Side-chain changes in a minibinder against a cupin domain protein

Our starting design was a minibinder of 65 residues, modelled with its second and third helices lying against the target, a cupin type-2 domain-containing protein from Gammaproteobacteria. All structures and outcomes here were computed rather than measured, with each effect read from how the predicted interfaces scored against one another.

The target sequence, possibly one domain of the full protein, was: MPSTAPQPEQLRLTSDGRTPNSPHPVLIYRQLPLAGPSPADAFERLFDSHLWPSAWRGTVYDYHHYHSTAHEVLGVASGWARLKLGGEQGQEVDLRAGDALVLPAGTGHCALQASEDFQVVAGYPVDQQYDMQRPDAATHDQARERIARVGVPVSDPLAGTQGALVTLWRGEAAPVSR

The starting binder sequence was: PTEEEILQMLKKEAEELIKQVFEKYGIENEYAKNTVSKLKKIGEKYDSVETYANIVLALQYMLSS

Co-folded model of the target and the binder:
Amino acid sequence: MPSTAPQPEQLRLTSDGRTPNSPHPVLIYRQLPLAGPSPADAFERLFDSHLWPSAWRGTVYDYHHYHSTAHEVLGVASGWARLKLGGEQGQEVDLRAGDALVLPAGTGHCALQASEDFQVVAGYPVDQQYDMQRPDAATHDQARERIARVGVPVSDPLAGTQGALVTLWRGEAAPVSR
Amino acid sequence: PTEEEILQMLKKEAEELIKQVFEKYGIENEYAKNTVSKLKKIGEKYDSVETYANIVLALQYMLSS
């Protein structure tokens, strides 16, 4: 197999006091070369084999939410969407079929617009169980404590054990040039 | 060794690591039960050297964390 792994775009989102977000960057993989006639099946195989077992197919809720106990990967199987990431005043990201989004625990997200055929495959690390949280100043600090305890997975859902996630999420550097 | 021999070695190693996981966490521990169950399903569905190497790594991570 080629040794060249896909390089994701990175998006760093900090807490706004209601949505905790994460010190880990959000990872965005664009236009993945998926095998076979069904992108949804391809994402499921990819996520399962990389130990982020696929949990469901569906869409992204239109209200802002996050998961404080698990990381999440979303593979776009069909259609397109515009998402808001990082809280109610966060950043807009456009996704289309063939793209995948890796959300570290704590990352706020919601769909602002989506095509009628928008479908994602969702996966979660094999040793994590997701919850459902809404932005809320009253619960923010407790959620951030849970987020800090969510472990870095051994494998990138798109690229496996040598993928960018493993390097980027474990390689959190102090501000020292290395 | 052949690819089939490597696969059987990894499966045997995974079985041994699963025993160690339950020794560490307890046979009734929900985290261990749920994670091992999901790993077994992955292995049954994707019966390959790459998949079982990843399963072994996940089990080793559970033991070291």
């Amino acid at each position: 197999m080629p040794s060249t792994a896909p390089q994701p775009e990175q998006l760093r989102l900090t807490s706004d006091g209601r949505t905790p977000n994460s010190p880990h960057p959000v990872l965005i993989y664009r236009q993945l070369p998926l095998a076979g006639p069904s992108p949804a099946d391809a994402f499921e195989r990819l996520f399962d084999s990389h130990l982020w077992p696929s949990a469901w197919r569906g869409t992204v809720y239109d209200y802002h939410h996050y998961h404080s106990t698990a990381h999440e990967v979303l593979g776009v199987a069909s259609g397109w969407a515009r998402l808001k990431l990082g809280g109610e005043q966060g950043q807009e990201v456009d996704l289309r079929a063939g793209d995948a989004l890796v959300l570290p625990a704590g990352t706020g997200h919601c769909a602002l617009q989506a095509s009628e055929d928008f479908q994602v495959v969702a996966g979660y690390p094999v040793d994590q169980q997701y919850d459902m949280q809404r932005p809320d100043a009253a619960t923010h600090d407790q959620a951030r404590e849970r987020i800090a305890r969510v472990g870095v997975p051994v494998s990138d859902p798109l690229a496996g054990t040598q993928g960018a996630l493993v390097t980027l999420w474990r390689g959190e550097a102090a501000p020292v040039s290395r | 060794p052949t690819e089939e021999e490597i696969l059987q070695m990894l499966k045997k190693e995974a079985e041994e690591l699963i025993k160690q996981v339950f020794e560490k966490y307890g046979i009734e521990n929900e985290y261990a039960k749920n994670t091992v169950s999901k790993l077994k399903k992955i292995g049954e569905k994707y019966d390959s050297v790459e998949t079982y190497a990843n399963i072994v790594l996940a089990l080793q991570y559970m033991l070291s964390s």

Let us walk along that interface. On the binder's second helix, Y31 leaned on target D127 and formed a hydrogen bond with it. Binder T35 rested against target V126 and D127, both in a loop, and binder K38 and L39 also gathered around V126. Further along, binder I42 met the nonpolar target residues L51 and P53.

Next came a helical stretch of the target. Binder K45 formed a salt bridge with target D48, while Y46, in a binder loop, lay against target R45 and D48 and hydrogen-bonded to the latter. On the binder's third helix, N54 made a hydrogen bond to the backbone of target S49 and touched target L51, and binder Y61 covered target V154. Each variant carried a single change to the best binder so far, which I will call the baseline.

We begin with S65Q, which gave a predicted gain. This was the binder's last residue, and neither serine nor the longer glutamine held a lasting contact with the target, so the contacts did not explain the result. The change became part of the baseline.

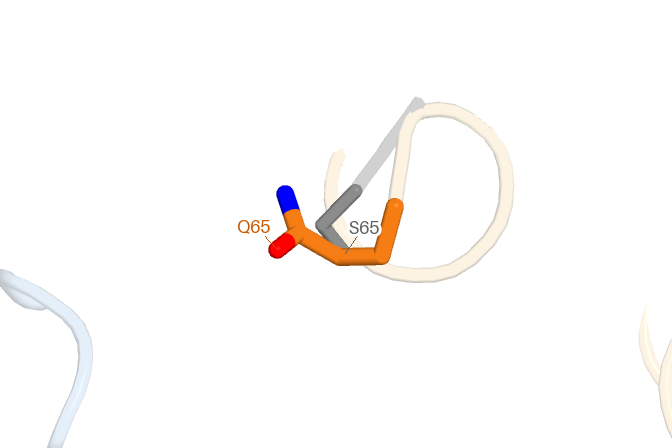
The binder's S65Q change, with the old side chain in gray and the new one in orange; target residues, blue in these close-ups, are too distant to appear here. Here and below, any dashes link polar atoms that lie close in one sampled model; the text goes by what most predictions agree on, which may be fewer bonds.

With T51V, on the binder's third helix, the modelled interface improved. Threonine had only grazed target S49, whereas valine settled against it. The two side chains have nearly the same shape, but valine has a methyl group in place of the hydroxyl, which makes it easier to bury and somewhat more comfortable in a helix. Either property may have helped, and V51 was carried forward alongside Q65.

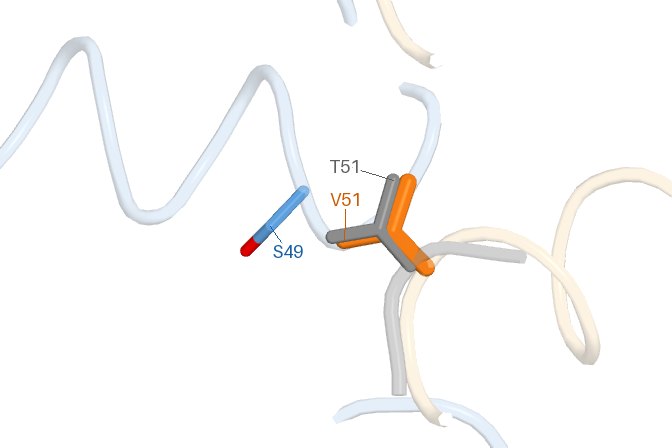
The binder's T51V change beside target S49.

Y61H left the score about level. Like the tyrosine before it, histidine at this binder position rested on target V154, which suggested that a smaller, more polar ring could provide much the same cover. The baseline kept its tyrosine.

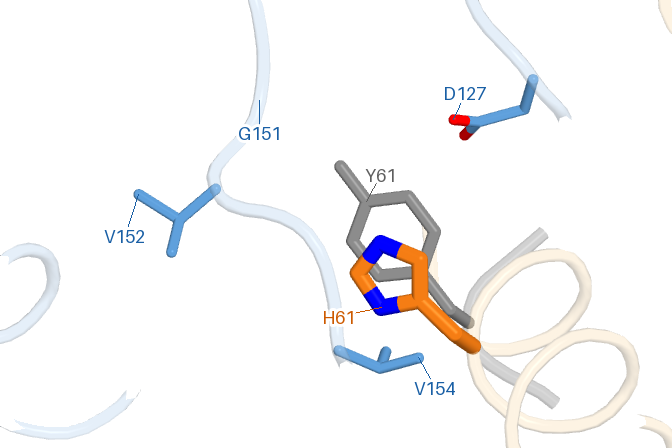
The binder's Y61H change, with target D127, G151, V152 and V154.

The T35Y variant was inferior by the score. Tyrosine still touched target V126 and D127, as threonine had, but binder Y31, one helical turn away, lost its hydrogen bond to D127. A plausible reading is that the large ring crowded this target loop and disturbed its neighbor. Threonine stayed.

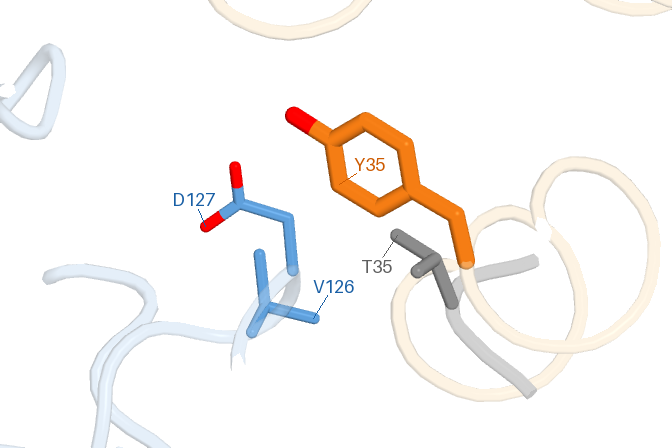
The binder's T35Y change next to target V126 and D127.

E50K made no appreciable difference to the prediction. The glutamate on the binder's third helix had made only glancing contact with target H50, and lysine formed a hydrogen bond to it. A new hydrogen bond need not bring a net benefit, perhaps in this case because water could satisfy both partners just as well. The change was not kept.

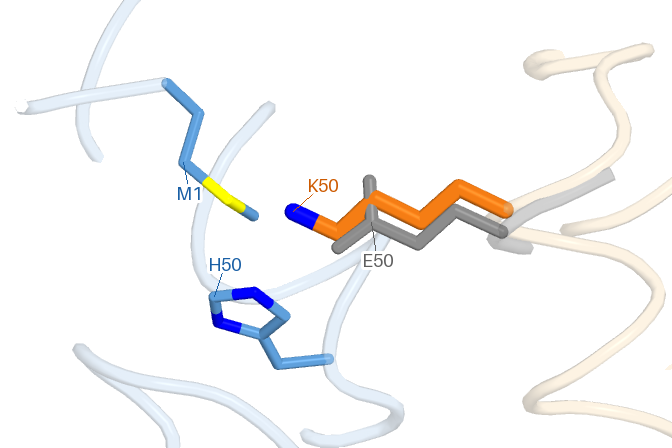
The binder's E50K change, shown with target M1 and H50.

On the binder's first helix, Q8E scored much like the baseline. Neither glutamine nor glutamate engaged the target consistently, so the added negative charge apparently had no partner there to attract or repel. Q8 remained.

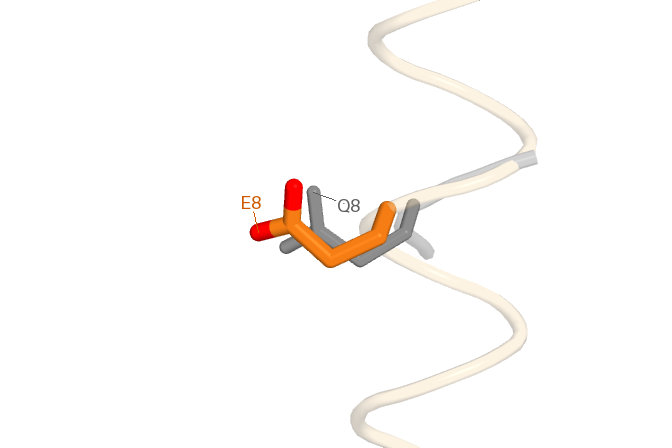
The binder's Q8E change, with no target residue near enough to show.

K12E also produced neither a predicted gain nor a loss. It reversed a charge one turn further along the same binder helix, where both side chains stayed clear of any regular contact with the target. The lysine was retained.

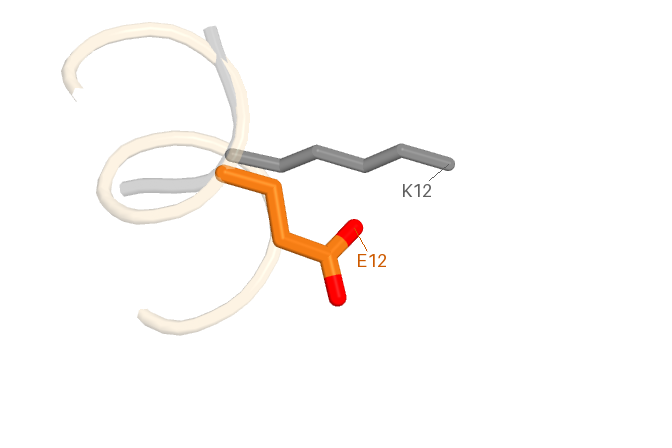
The binder's K12E change, with the target out of drawing range.

The modelled interface deteriorated with Y46P. From its binder loop, tyrosine had lain across target R45 and D48 and hydrogen-bonded to D48, and proline maintained none of this. Its side chain curls back onto its own backbone, so it probably lacked the reach to cover the target helix, and it may also have constrained the loop. The variant was set aside.

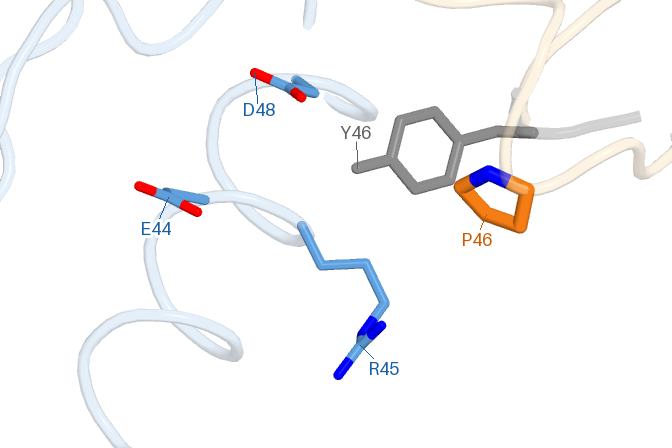
The binder's Y46P change, with target E44, R45 and D48.

T35R brought a large predicted loss. Threonine had fitted against target V126 and D127, but with arginine the binder could not be placed reliably on the target, leaving no new contacts to interpret. You might have expected a positive charge to suit the acidic D127. Taken together with T35Y, however, the result suggested that this site had little room for a big side chain, whether aromatic or charged. The baseline kept T35.

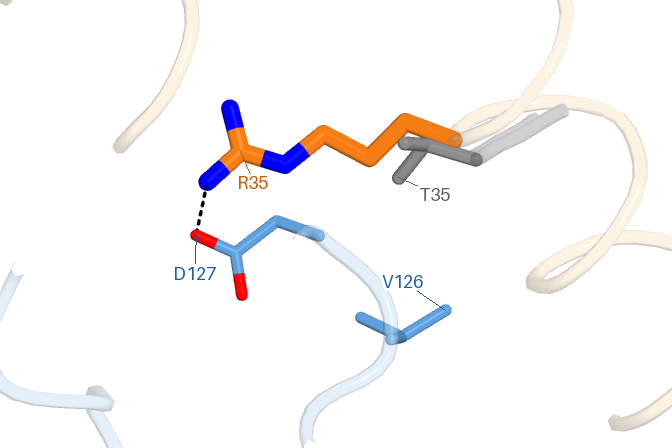
The binder's T35R change, drawn with target V126 and D127.

For S37K, the outcome was essentially unchanged. Although this residue belonged to the binder's second helix, neither serine nor lysine had a persistent partner on the target. Residues two apart on a helix point in roughly opposite directions, which probably explains why position 37 accepted a long, positive side chain when position 35 did not. Serine stayed in place.

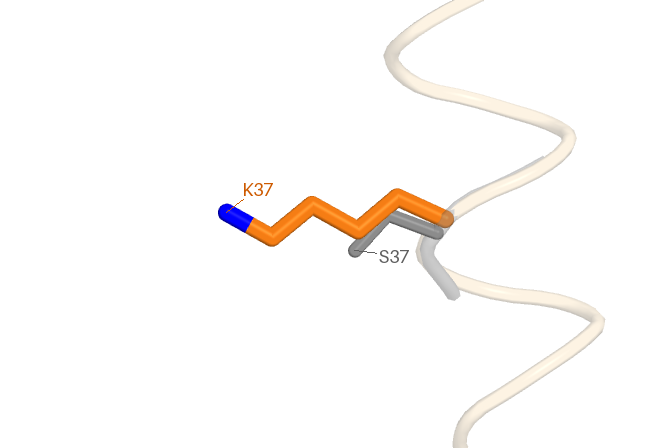
The binder's S37K change, with no target residue close by.

L57A came out about even with the baseline. Leucine, on the binder's third helix, had brushed target V154 and T161, and alanine kept only a faint contact with V154. Elsewhere, binder L39 came to rest on target L51. The leucine may have contributed little in this setting, or the added contact may have offset its removal. L57 was retained.

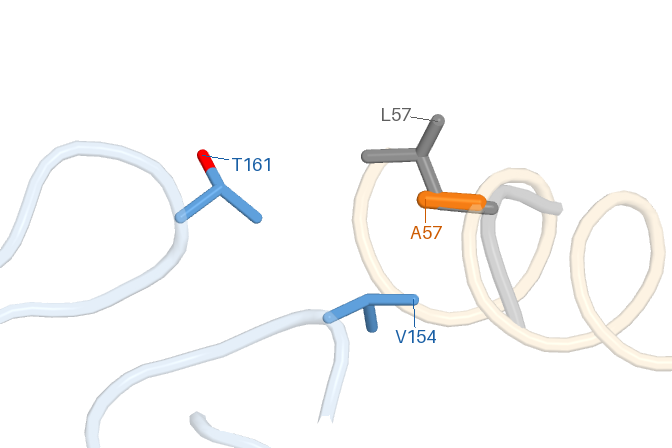
The binder's L57A change near target V154 and T161.

With E13K, the modelled interface neither improved nor deteriorated. This charge reversal on the binder's first helix had no stable contact with the target before or after, and it was not adopted. Along with Q8E and K12E, it suggested that the prediction was insensitive to single charge changes in this stretch.

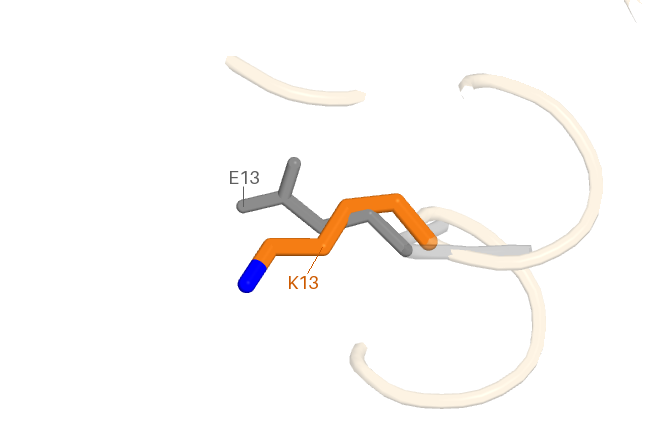
The binder's E13K change, with no part of the target near enough to draw.

Y31N resulted in a predicted loss. The binder's tyrosine had offered target D127 both a ring to lie against and a hydrogen bond, while asparagine scarcely reached it. Asparagine can form hydrogen bonds too, but it is much shorter, so the likely lesson is that a polar group here had to be carried far enough to meet its partner. Y31 stayed in the baseline.

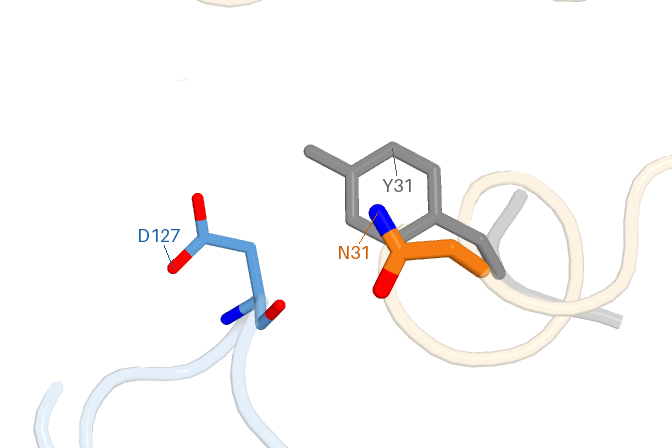
The binder's Y31N change opposite target D127.

The Y46I variant was on a par with the baseline. Isoleucine gave up the hydrogen bond to target D48 but still lay against target R45 and D48, and it reached S49 as well. In addition, binder L39 met target L51, and binder K45 regained the salt bridge to D48 seen in the starting design. Compare this with proline: covering the target helix seemed to matter more than having tyrosine in particular, although the added contacts may have compensated for the missing bond. Tyrosine was kept.

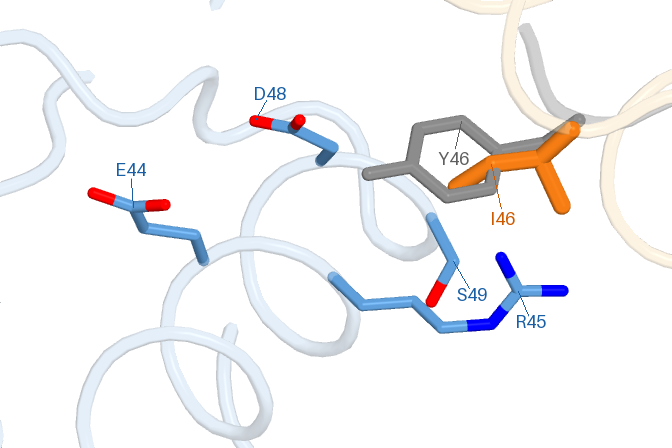
The binder's Y46I change alongside target E44, R45, D48 and S49.

I27E was neutral by the score. Exchanging a nonpolar side chain for an acidic one is a substantial chemical step, but this binder loop position made no sustained contact with the target in either form. The baseline was left as it was.

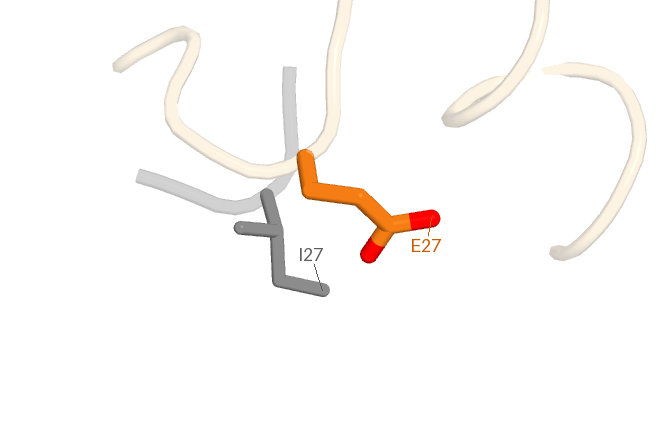
The binder's I27E change, with target residues too far away to include.

A58Q was superior by the score. Alanine, on the binder's third helix, had only skimmed target L51 and V154. Glutamine pressed against target L51 and V126 and formed a hydrogen bond to D127. Around it, binder L39 closed onto target L51, and binder L57 sat more firmly on target V154.

Glutamine probably filled spare space, with its methylene groups suiting the nonpolar residues and its amide suiting the aspartate. The L39 contact alone was unlikely to explain the predicted gain, since it had also appeared in neutral variants and in an inferior one. Q58 was carried forward.

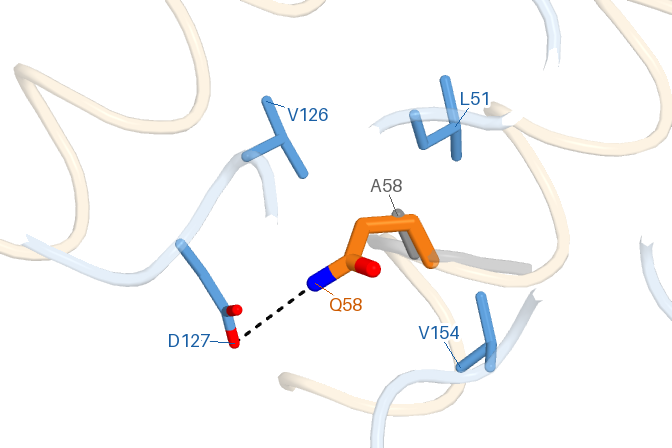
The binder's A58Q change among target L51, V126, D127 and V154.

The best design of the series therefore combined S65Q, T51V and A58Q. It was far superior to the starting design by the score, and its interface was predicted with confidence.

Its sequence was: PTEEEILQMLKKEAEELIKQVFEKYGIENEYAKNTVSKLKKIGEKYDSVEVYANIVLQLQYMLSQ

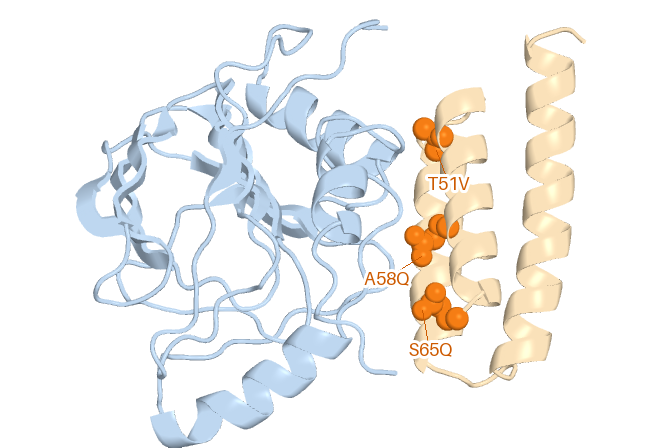
The whole final complex, with the target in pale blue, the binder in pale orange and the side chains changed by T51V, A58Q and S65Q as orange spheres.

So what did the predictions favor in a binder for this target? Around target V126 and D127, they favored side chains of the appropriate reach: tyrosine at binder position 31 and glutamine at 58, both hydrogen-bonded to D127, with a compact threonine at 35. Along the target helix bearing R45, D48 and S49, they favored valine at binder position 51 and a side chain at 46 large enough to cover the surface, either tyrosine or isoleucine. Glutamine at 65 was also preferred, for no reason visible in the contacts.

Binder L39 and I42 supplied nonpolar contacts around target L51, binder N54 bonded to the backbone of target S49, and binder K38 touched target V126 and bonded to Q129, although none of these binder positions was varied. Near target V154 there was some latitude, with histidine tolerated at binder position 61 and alanine at 57, at least before Q58 was present. Charge changes away from the interface made little difference. The things to avoid, by these predictions, were a bulky side chain at binder position 35, a short one at 31 and proline at 46.